Shaping a minibinder for a thioesterase-like protein

A phenylalanine offers its aromatic ring from a strand of our target, a thioesterase-like protein from Alphaproteobacteria. The binding site takes in that strand, its neighbours and a helix bearing both nonpolar and acidic side chains. The starting binder, 84 residues long, meets it mainly with one helix and three strands.

The target's sequence is: MTQTSPATLVPPLAPHSETVRPEWVDYNGHMNVASYVLVFDHATDALLDAIGIGEAYRRAGGSFFIVEAHIAYRRELRAGDPVRIETQILGHDDKRLHAYLSMVHGESGELAATYEILGLHVDLKSRRAAPFPAPARERIQALAALHASRPRPADAGRGIGLGSRR

The starting binder's sequence is: MSKYEKVAEFLGKNAYEIFLKFPKLKLIALVELEKPEGVALVFLFKKGTSKKTVKKAYEYFAKELKKNAGMDVSEIDEIEISYD

Folding the sequences together gives this model.
């Protein structure tokens, strides 16, 4: 398979992959809730790297706060299980990024957990919310456009009750 | 408003200031518990954060939750501390 177009070379952000580590499971051999959050945070860092606001950017005085992080646990995972986290940008504005992350078992494809975040760009020098730098905004726009072809997850935007049903 | 909705609203409005006050706290994840239904929170700290700092951050969180949402932290069904 060859590349179909330079303009669409990286249609999805590459899924973040890990193998469940022994220290992430409880005495029953099941991945504990906090370790799901940790793995999702690793995937979030990969997203931030891809849009140019990762660690190097933070050293230069930028930052990104996850001001809302909502997780739903679906299936147990065990040490040695391969996991893949697929990330979908659901929305953005000049200072904020709304993303939905799905952790699936890397072999079966079964959904293990979901993680919906709202992030806020902050200038650490001023310590105030600030617009994303132009390179990051451009990358966010490009990824969001690619992700718009995907179905929106049915539970997205409901948050943990912020979307009280009318 | 459900307990879950109150916590979610509190975080959306207040977590920013908490993260500014406690730079080693990376995030507070709100977790949906299914069996039984409930609310859990996971505080994810940077590696190497002292227990003293963790305790101060937790106490500050509990105080702000009470002040801003009228909710005692004991109403949260599970609370976990984790490190990156």
């Amino acid at each position: 398979m060859t590349q179909t177009s330079p303009a669409t070379l990286v249609p999805p952000l590459a899924p973040h992959s890990e193998t469940v580590r022994p220290e992430w499971v409880d005495y029953n051999g099941h991945m504990n809730v906090a370790s799901y959050v940790l793995v999702f945070d690793h995937a979030t860092d990969a997203l931030l790297d891809a849009i140019g606001i990762g660690e190097a950017y933070r050293r230069a005085g930028g930052s990104f706060f996850i001001v809302e992080a909502h997780i739903a646990y679906r299936r147990e995972l065990r040490a040695g299980d391969p996991v893949r986290i697929e990330t979908q940008i659901l929305g953005h504005d000049d200072k904020r990024l709304h993303a939905y992350l799905s952790m699936v078992h890397g072999e079966s494809g079964e959904l293990a957990a979901t993680y919906e975040i709202l992030g806020l760009h902050v200038d650490l020098k001023s310590r105030r919310a600030a617009p994303f730098p132009a390179p990051a905004r451009e990358r966010i726009q490009a990824l969001a456009a690619l992700h718009a072809s995907r179905p929106r997850p049915a539970d997205a935007g409901r948050g943990i009750g912020l979307g009280s049903r009318r | 408003m459900s307990k879950y909705e109150k916590v979610a609203e509190f975080l959306g409005k207040n977590a920013y200031e908490i993260f500014l006050k406690f730079p080693k706290l990376k995030l507070i994840a709100l977790v949906e518990l299914e069996k039984p239904e409930g609310v859990a929170l996971v505080f994810l700290f940077k590696k190497g954060t002292s227990k003293k700092t963790v305790k101060k951050a937790y106490e500050y969180f509990a105080k702000e939750l009470k002040k801003n949402a009228g909710m005692d932290v004991s109403e949260i069904d599970e609370i976990e501390i984790s490190y990156d």

Nobody has measured binding here; every structure and outcome is a computed prediction. Each round changes the running best, which at first is the starting binder.

For the binder's Leu44→Ala variant, which way does predicted binding move? Sharply downward. Leu44, on the second strand, rests against the target's Asp41, and with alanine the model finds no reliable placement for the binder. The longer side chain probably fills space that a methyl group cannot.

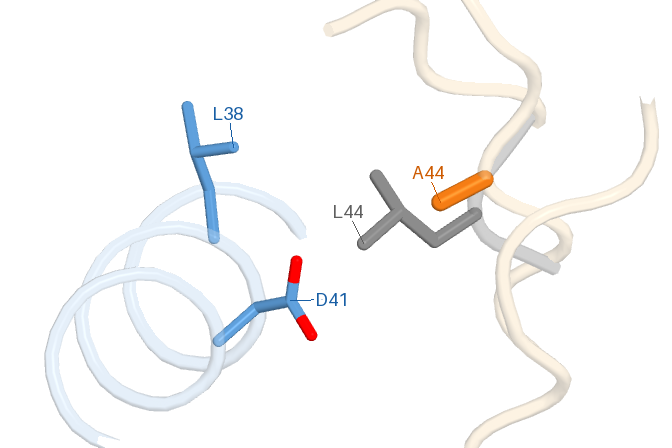
Leu44→Ala beside target Leu38 and Asp41, with the old side chain gray, the new one orange and target residues blue. Throughout, dashed lines are the polar contacts of just the one model drawn; the text counts only contacts that most of the models share.

Suppose Val31→Gln were present. Would this be a poorer binder? Yes, a far poorer one is predicted. Val31, on the binder's first strand, lies against target Ile71, whereas the glutamine variant has no trustworthy docked position. A longer, polar side chain seems ill suited to this nonpolar spot.

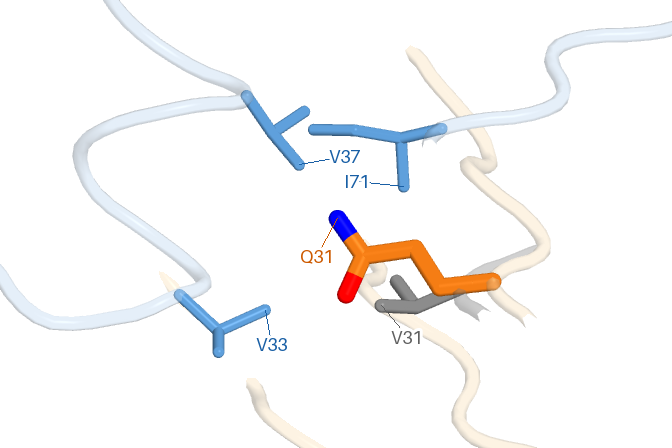
Val31→Gln, laid onto the earlier design's pose, with target Val33, Val37 and Ile71.

Does Leu44→Val tend to improve or spoil binding? It is predicted to spoil it badly. Valine touches target Leu38 instead of Asp41. Elsewhere, binder Lys26 loses its salt bridge to target Asp45, and binder Leu30 leaves target His70. Being nonpolar is apparently not enough at position 44 without leucine's reach.

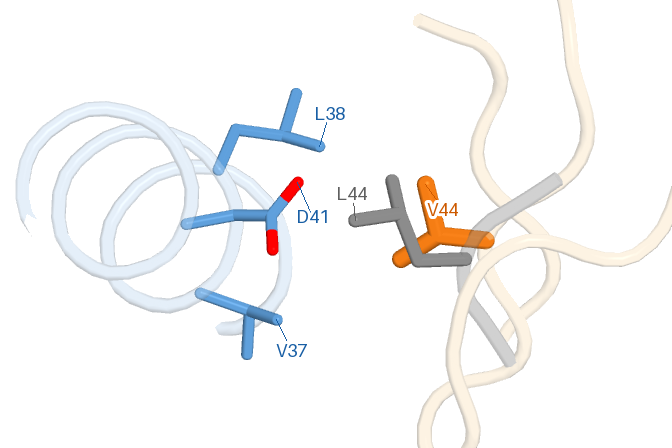
Leu44→Val with target Val37, Leu38 and Asp41.

In which direction does Ile28→Asn take computed binding? Downward. Both side chains, on the first strand, only graze target Ala69, though binder Glu80 loses its hydrogen bond to the backbone of target Ala34. The local contacts do not explain the decline; perhaps isoleucine supports the binder's own fold.

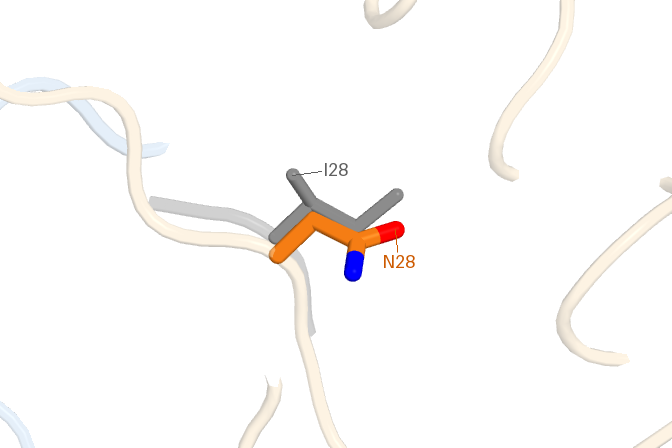
Ile28→Asn, with no target residue near enough to draw.

Suppose the first helix carried Tyr4→His. Would the binder be poorer? No, it is modelled as about as good as before. Tyrosine has no steady partner at this stage, while histidine leans on target His70. The hydrogen bond from binder Glu80 disappears, and with no net gain, tyrosine stays.

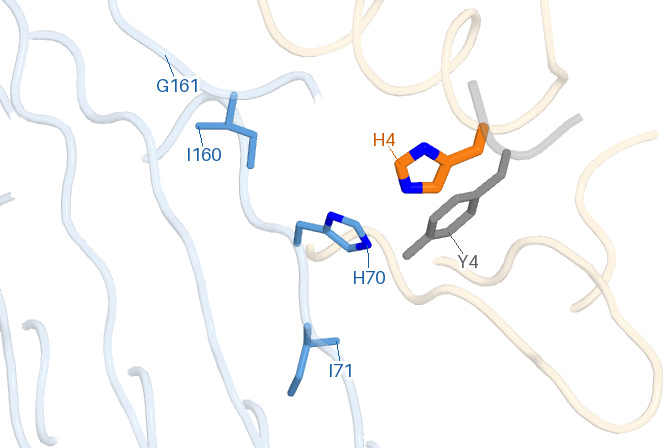
Tyr4→His with target His70, Ile71, Ile160 and Gly161.

Would you expect Asp84→Asn to improve or spoil binding? It improves it in the prediction, giving a new running best. The binder's terminal aspartate sits close to two like charges, target Asp41 and Asp45. Asparagine keeps the contact with target Leu38 and hydrogen bonds to target Asp41 and His42. Trading repulsion for hydrogen bonds plausibly outweighs the contacts lost by binder Leu27 and Glu80.

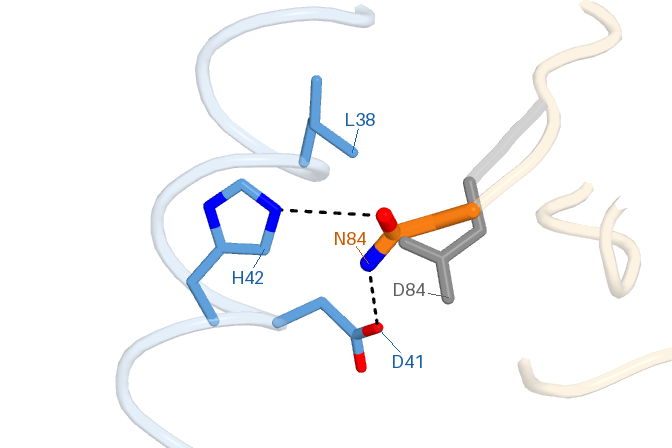
Asp84→Asn with target Leu38, Asp41 and His42.

With Val42→Leu and Glu78→Gln together, which way does predicted binding go? Steeply downward. On the binder's second strand, Val42 touches target Ala34 and Val37. Leucine adds target Val33, but binder Ala29 loses its hold on target Val37. Position 78, on the third strand, has no steady target contact in either form. Crowding by leucine is possible, but this round cannot separate the two changes.

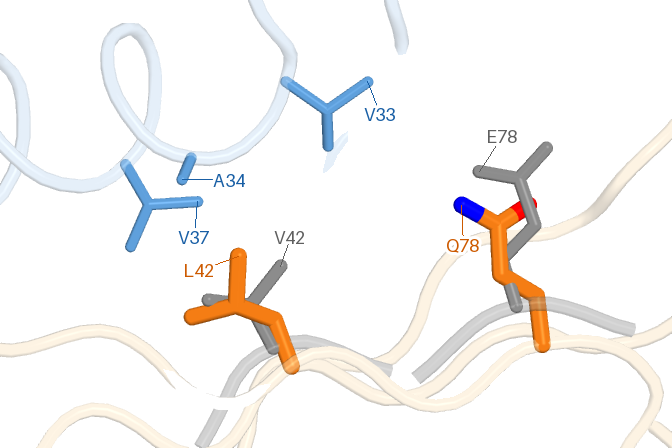
Val42→Leu and Glu78→Gln with target Val33, Ala34 and Val37.

Imagine Ala29→Leu in place. Would the binder become poorer? Yes, much poorer, by prediction. The first-strand alanine fits against target Val37, and with leucine no dependable complex emerges. There is probably little room here, right beside the backbone hydrogen bonds joining binder Leu30 to target Ala69 and Ile71.

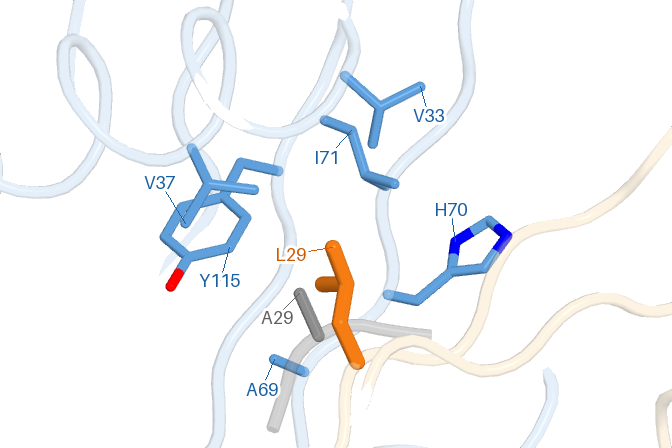
Ala29→Leu with target Val33, Val37, Ala69, His70, Ile71 and Tyr115.

Does Gly12→Arg tend to help or harm binding? It is predicted to help, and it joins the running best. Glycine, in the first helix, scarcely reaches target Glu68. Arginine lies along that glutamate, forms a salt bridge with it and hydrogen bonds to the backbone of target Gly159. Its length and positive charge appear to suit this acidic neighbour.

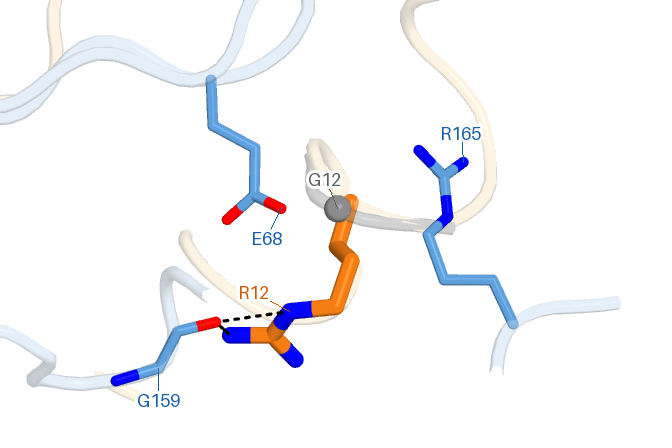
Gly12→Arg with target Glu68, Gly159 and Arg165.

For the variant with Tyr16→Met and Lys46→Arg, where does computed binding head? Upward, and both changes are carried forward. In the first helix, methionine keeps tyrosine's contacts with target Phe65, Leu120 and Val122, gives up a hydrogen bond to the backbone of target Arg127, and reaches target Arg128. Binder Ala15 now meets target Val67, so flexible methionine may let the helix settle differently. In a binder loop, Arg46 touches target Arg58 despite their like charges, where lysine had no steady partner. Neither change can be credited alone.

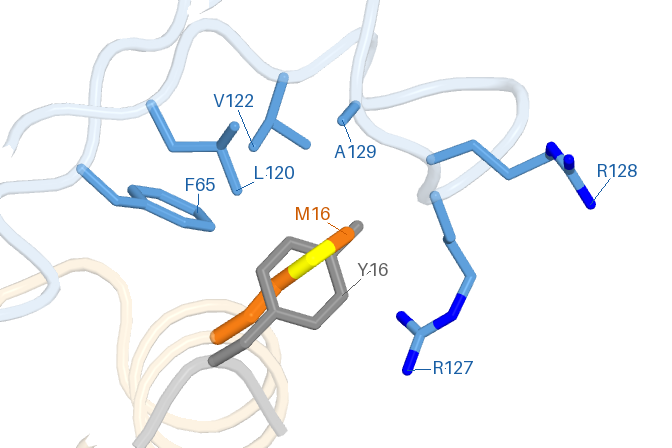
Tyr16→Met with target Phe65, Leu120, Val122, Arg127, Arg128 and Ala129.

Suppose Val31→Ala and Leu44→Asp were both present. Would the binder be poorer? Yes, the model expects so. Binder Val31 by now nestles among target Val33, Ile71 and Tyr73, and alanine merely brushes the latter two. Aspartate at 44 gives up leucine's contact with target Asp41 and only skims target Val37, while binder Lys26 loses its salt bridge to target Asp45. Lost packing and charge repulsion may both contribute.

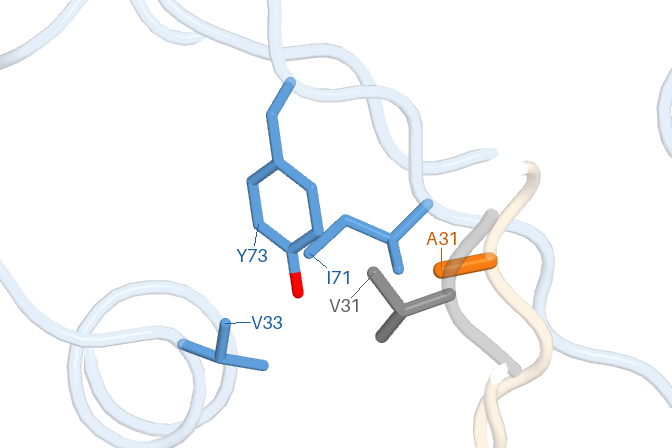
Val31→Ala with target Val33, Ile71 and Tyr73.

Is Leu20→Phe likely to improve or spoil binding? It seems to do neither in the prediction, so leucine stays. The ring keeps this helix position's contacts with target Phe65 and Arg127 and adds target Val122 and Leu124. Binder Met16, however, loses target Val122, which suggests that the two side chains compete for the same surface.

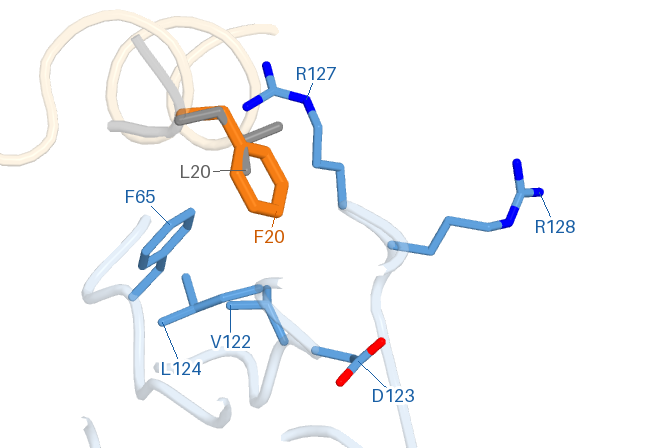
Leu20→Phe with target Phe65, Val122, Leu124, Arg127 and their neighbours.

Which way does Ser82→Ala shift predicted binding? Neither way to speak of, and serine remains. On the third strand, it makes only glancing contact with target Ala34 and Leu38, and alanine just grazes the former. There seems to be little to lose here.

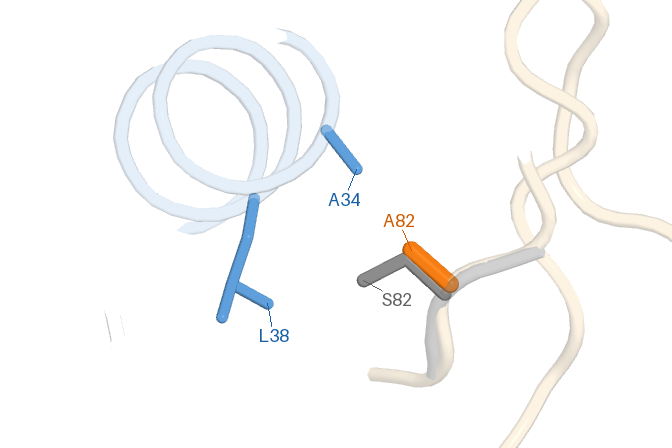
Ser82→Ala with target Ala34 and Leu38.

If Ile28→Lys were present, would this be a poorer binder? Yes, a poorer one is predicted. Lysine, like isoleucine, hardly meets target Ala69. Farther off, binder Phe19 gains target Leu124, but binder Leu20 and Leu30 lose target Phe65 and His70 respectively. Since asparagine also fares worse, isoleucine may hold the binder in shape in a way these polar replacements cannot.

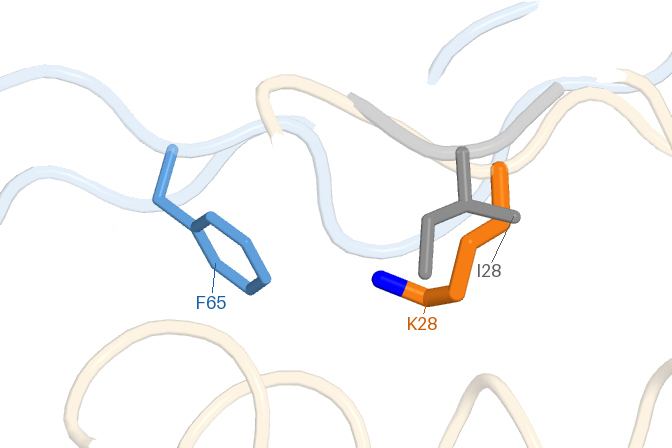
Ile28→Lys with target Phe65.

Does Val42→Leu on its own tend to improve or spoil binding? It tends to spoil it, as modelled. Valine in the running best touches target Val33, Ala34 and Val37, and leucine keeps only the latter two. Binder Ala29 again parts from target Val37, and binder Met16 and Asn84 lose contacts too. The extra bulk probably disturbs the fit against the target helix. Because the running best has changed since the paired round, the larger drop there cannot simply be blamed on Glu78→Gln.

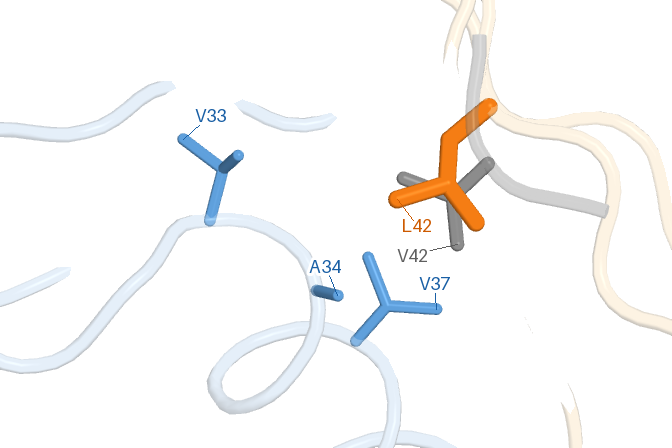
Val42→Leu with target Val33, Ala34 and Val37.

For Ser82→Asn, does computed binding rise or fall? It stays about level, and the change is not kept. Where serine hardly reaches the target, asparagine rests on target Ala34 and hydrogen bonds to its backbone. That bond may only repay the cost of displacing water.

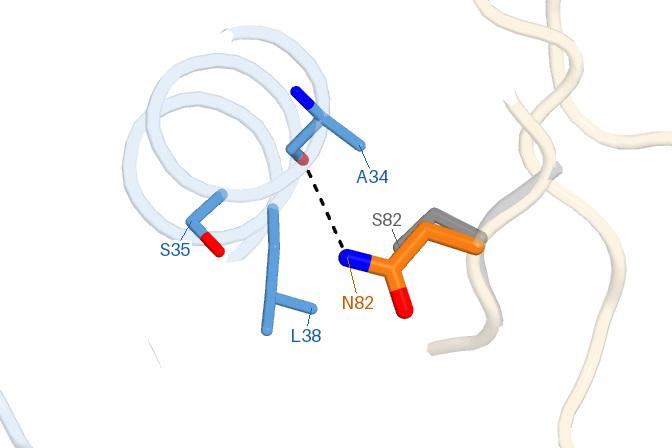
Ser82→Asn with target Ala34, Ser35 and Leu38.

The best design overall carries Gly12→Arg, Tyr16→Met, Lys46→Arg and Asp84→Asn. It is predicted to bind far better than the start, with a confidently modelled interface. In this complex, binder Asn84 hydrogen bonds to target Asp41 and Asp45, and binder Tyr4 to target His70.

Its sequence is: MSKYEKVAEFLRKNAMEIFLKFPKLKLIALVELEKPEGVALVFLFRKGTSKKTVKKAYEYFAKELKKNAGMDVSEIDEIEISYN

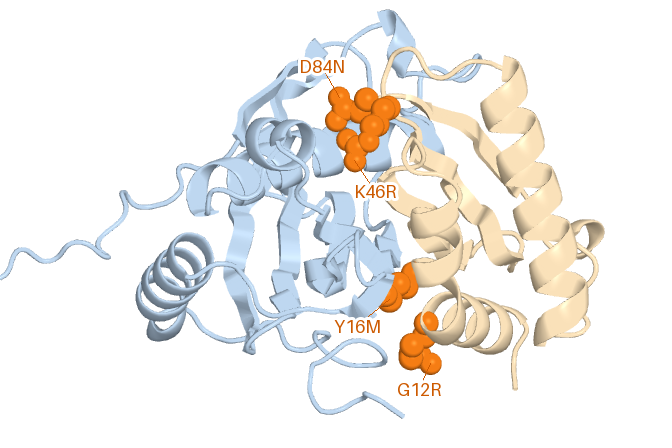
The whole final complex, with the target pale blue, the binder pale orange and side chains that differ from the start as orange spheres.

What, then, does this target want? The predictions favor a binder strand that pairs, through the backbone of Leu30, with target Ala69 and Ile71. Around it they favor closely sized nonpolar side chains on the binder: tiny Ala29, compact Val31 and Val42, and longer Leu44, with Ile28 as likely structural support. On the binder's helix, nonpolar Ala15, Met16, Phe19 and Leu20 cover the patch around target Phe65 and Val67.

For the target's acids, the predictions favor positive or neutral polar partners: binder Arg12 for target Glu68, and binder Lys26 and Asn84 for target Asp41 and Asp45. They argue against negative charge near that aspartate pair, more bulk at binder positions 29 and 42, a shorter side chain at 44, and polar residues at 28 and 31. Extra contacts at binder positions 4, 20 and 82 bring no predicted gain by themselves.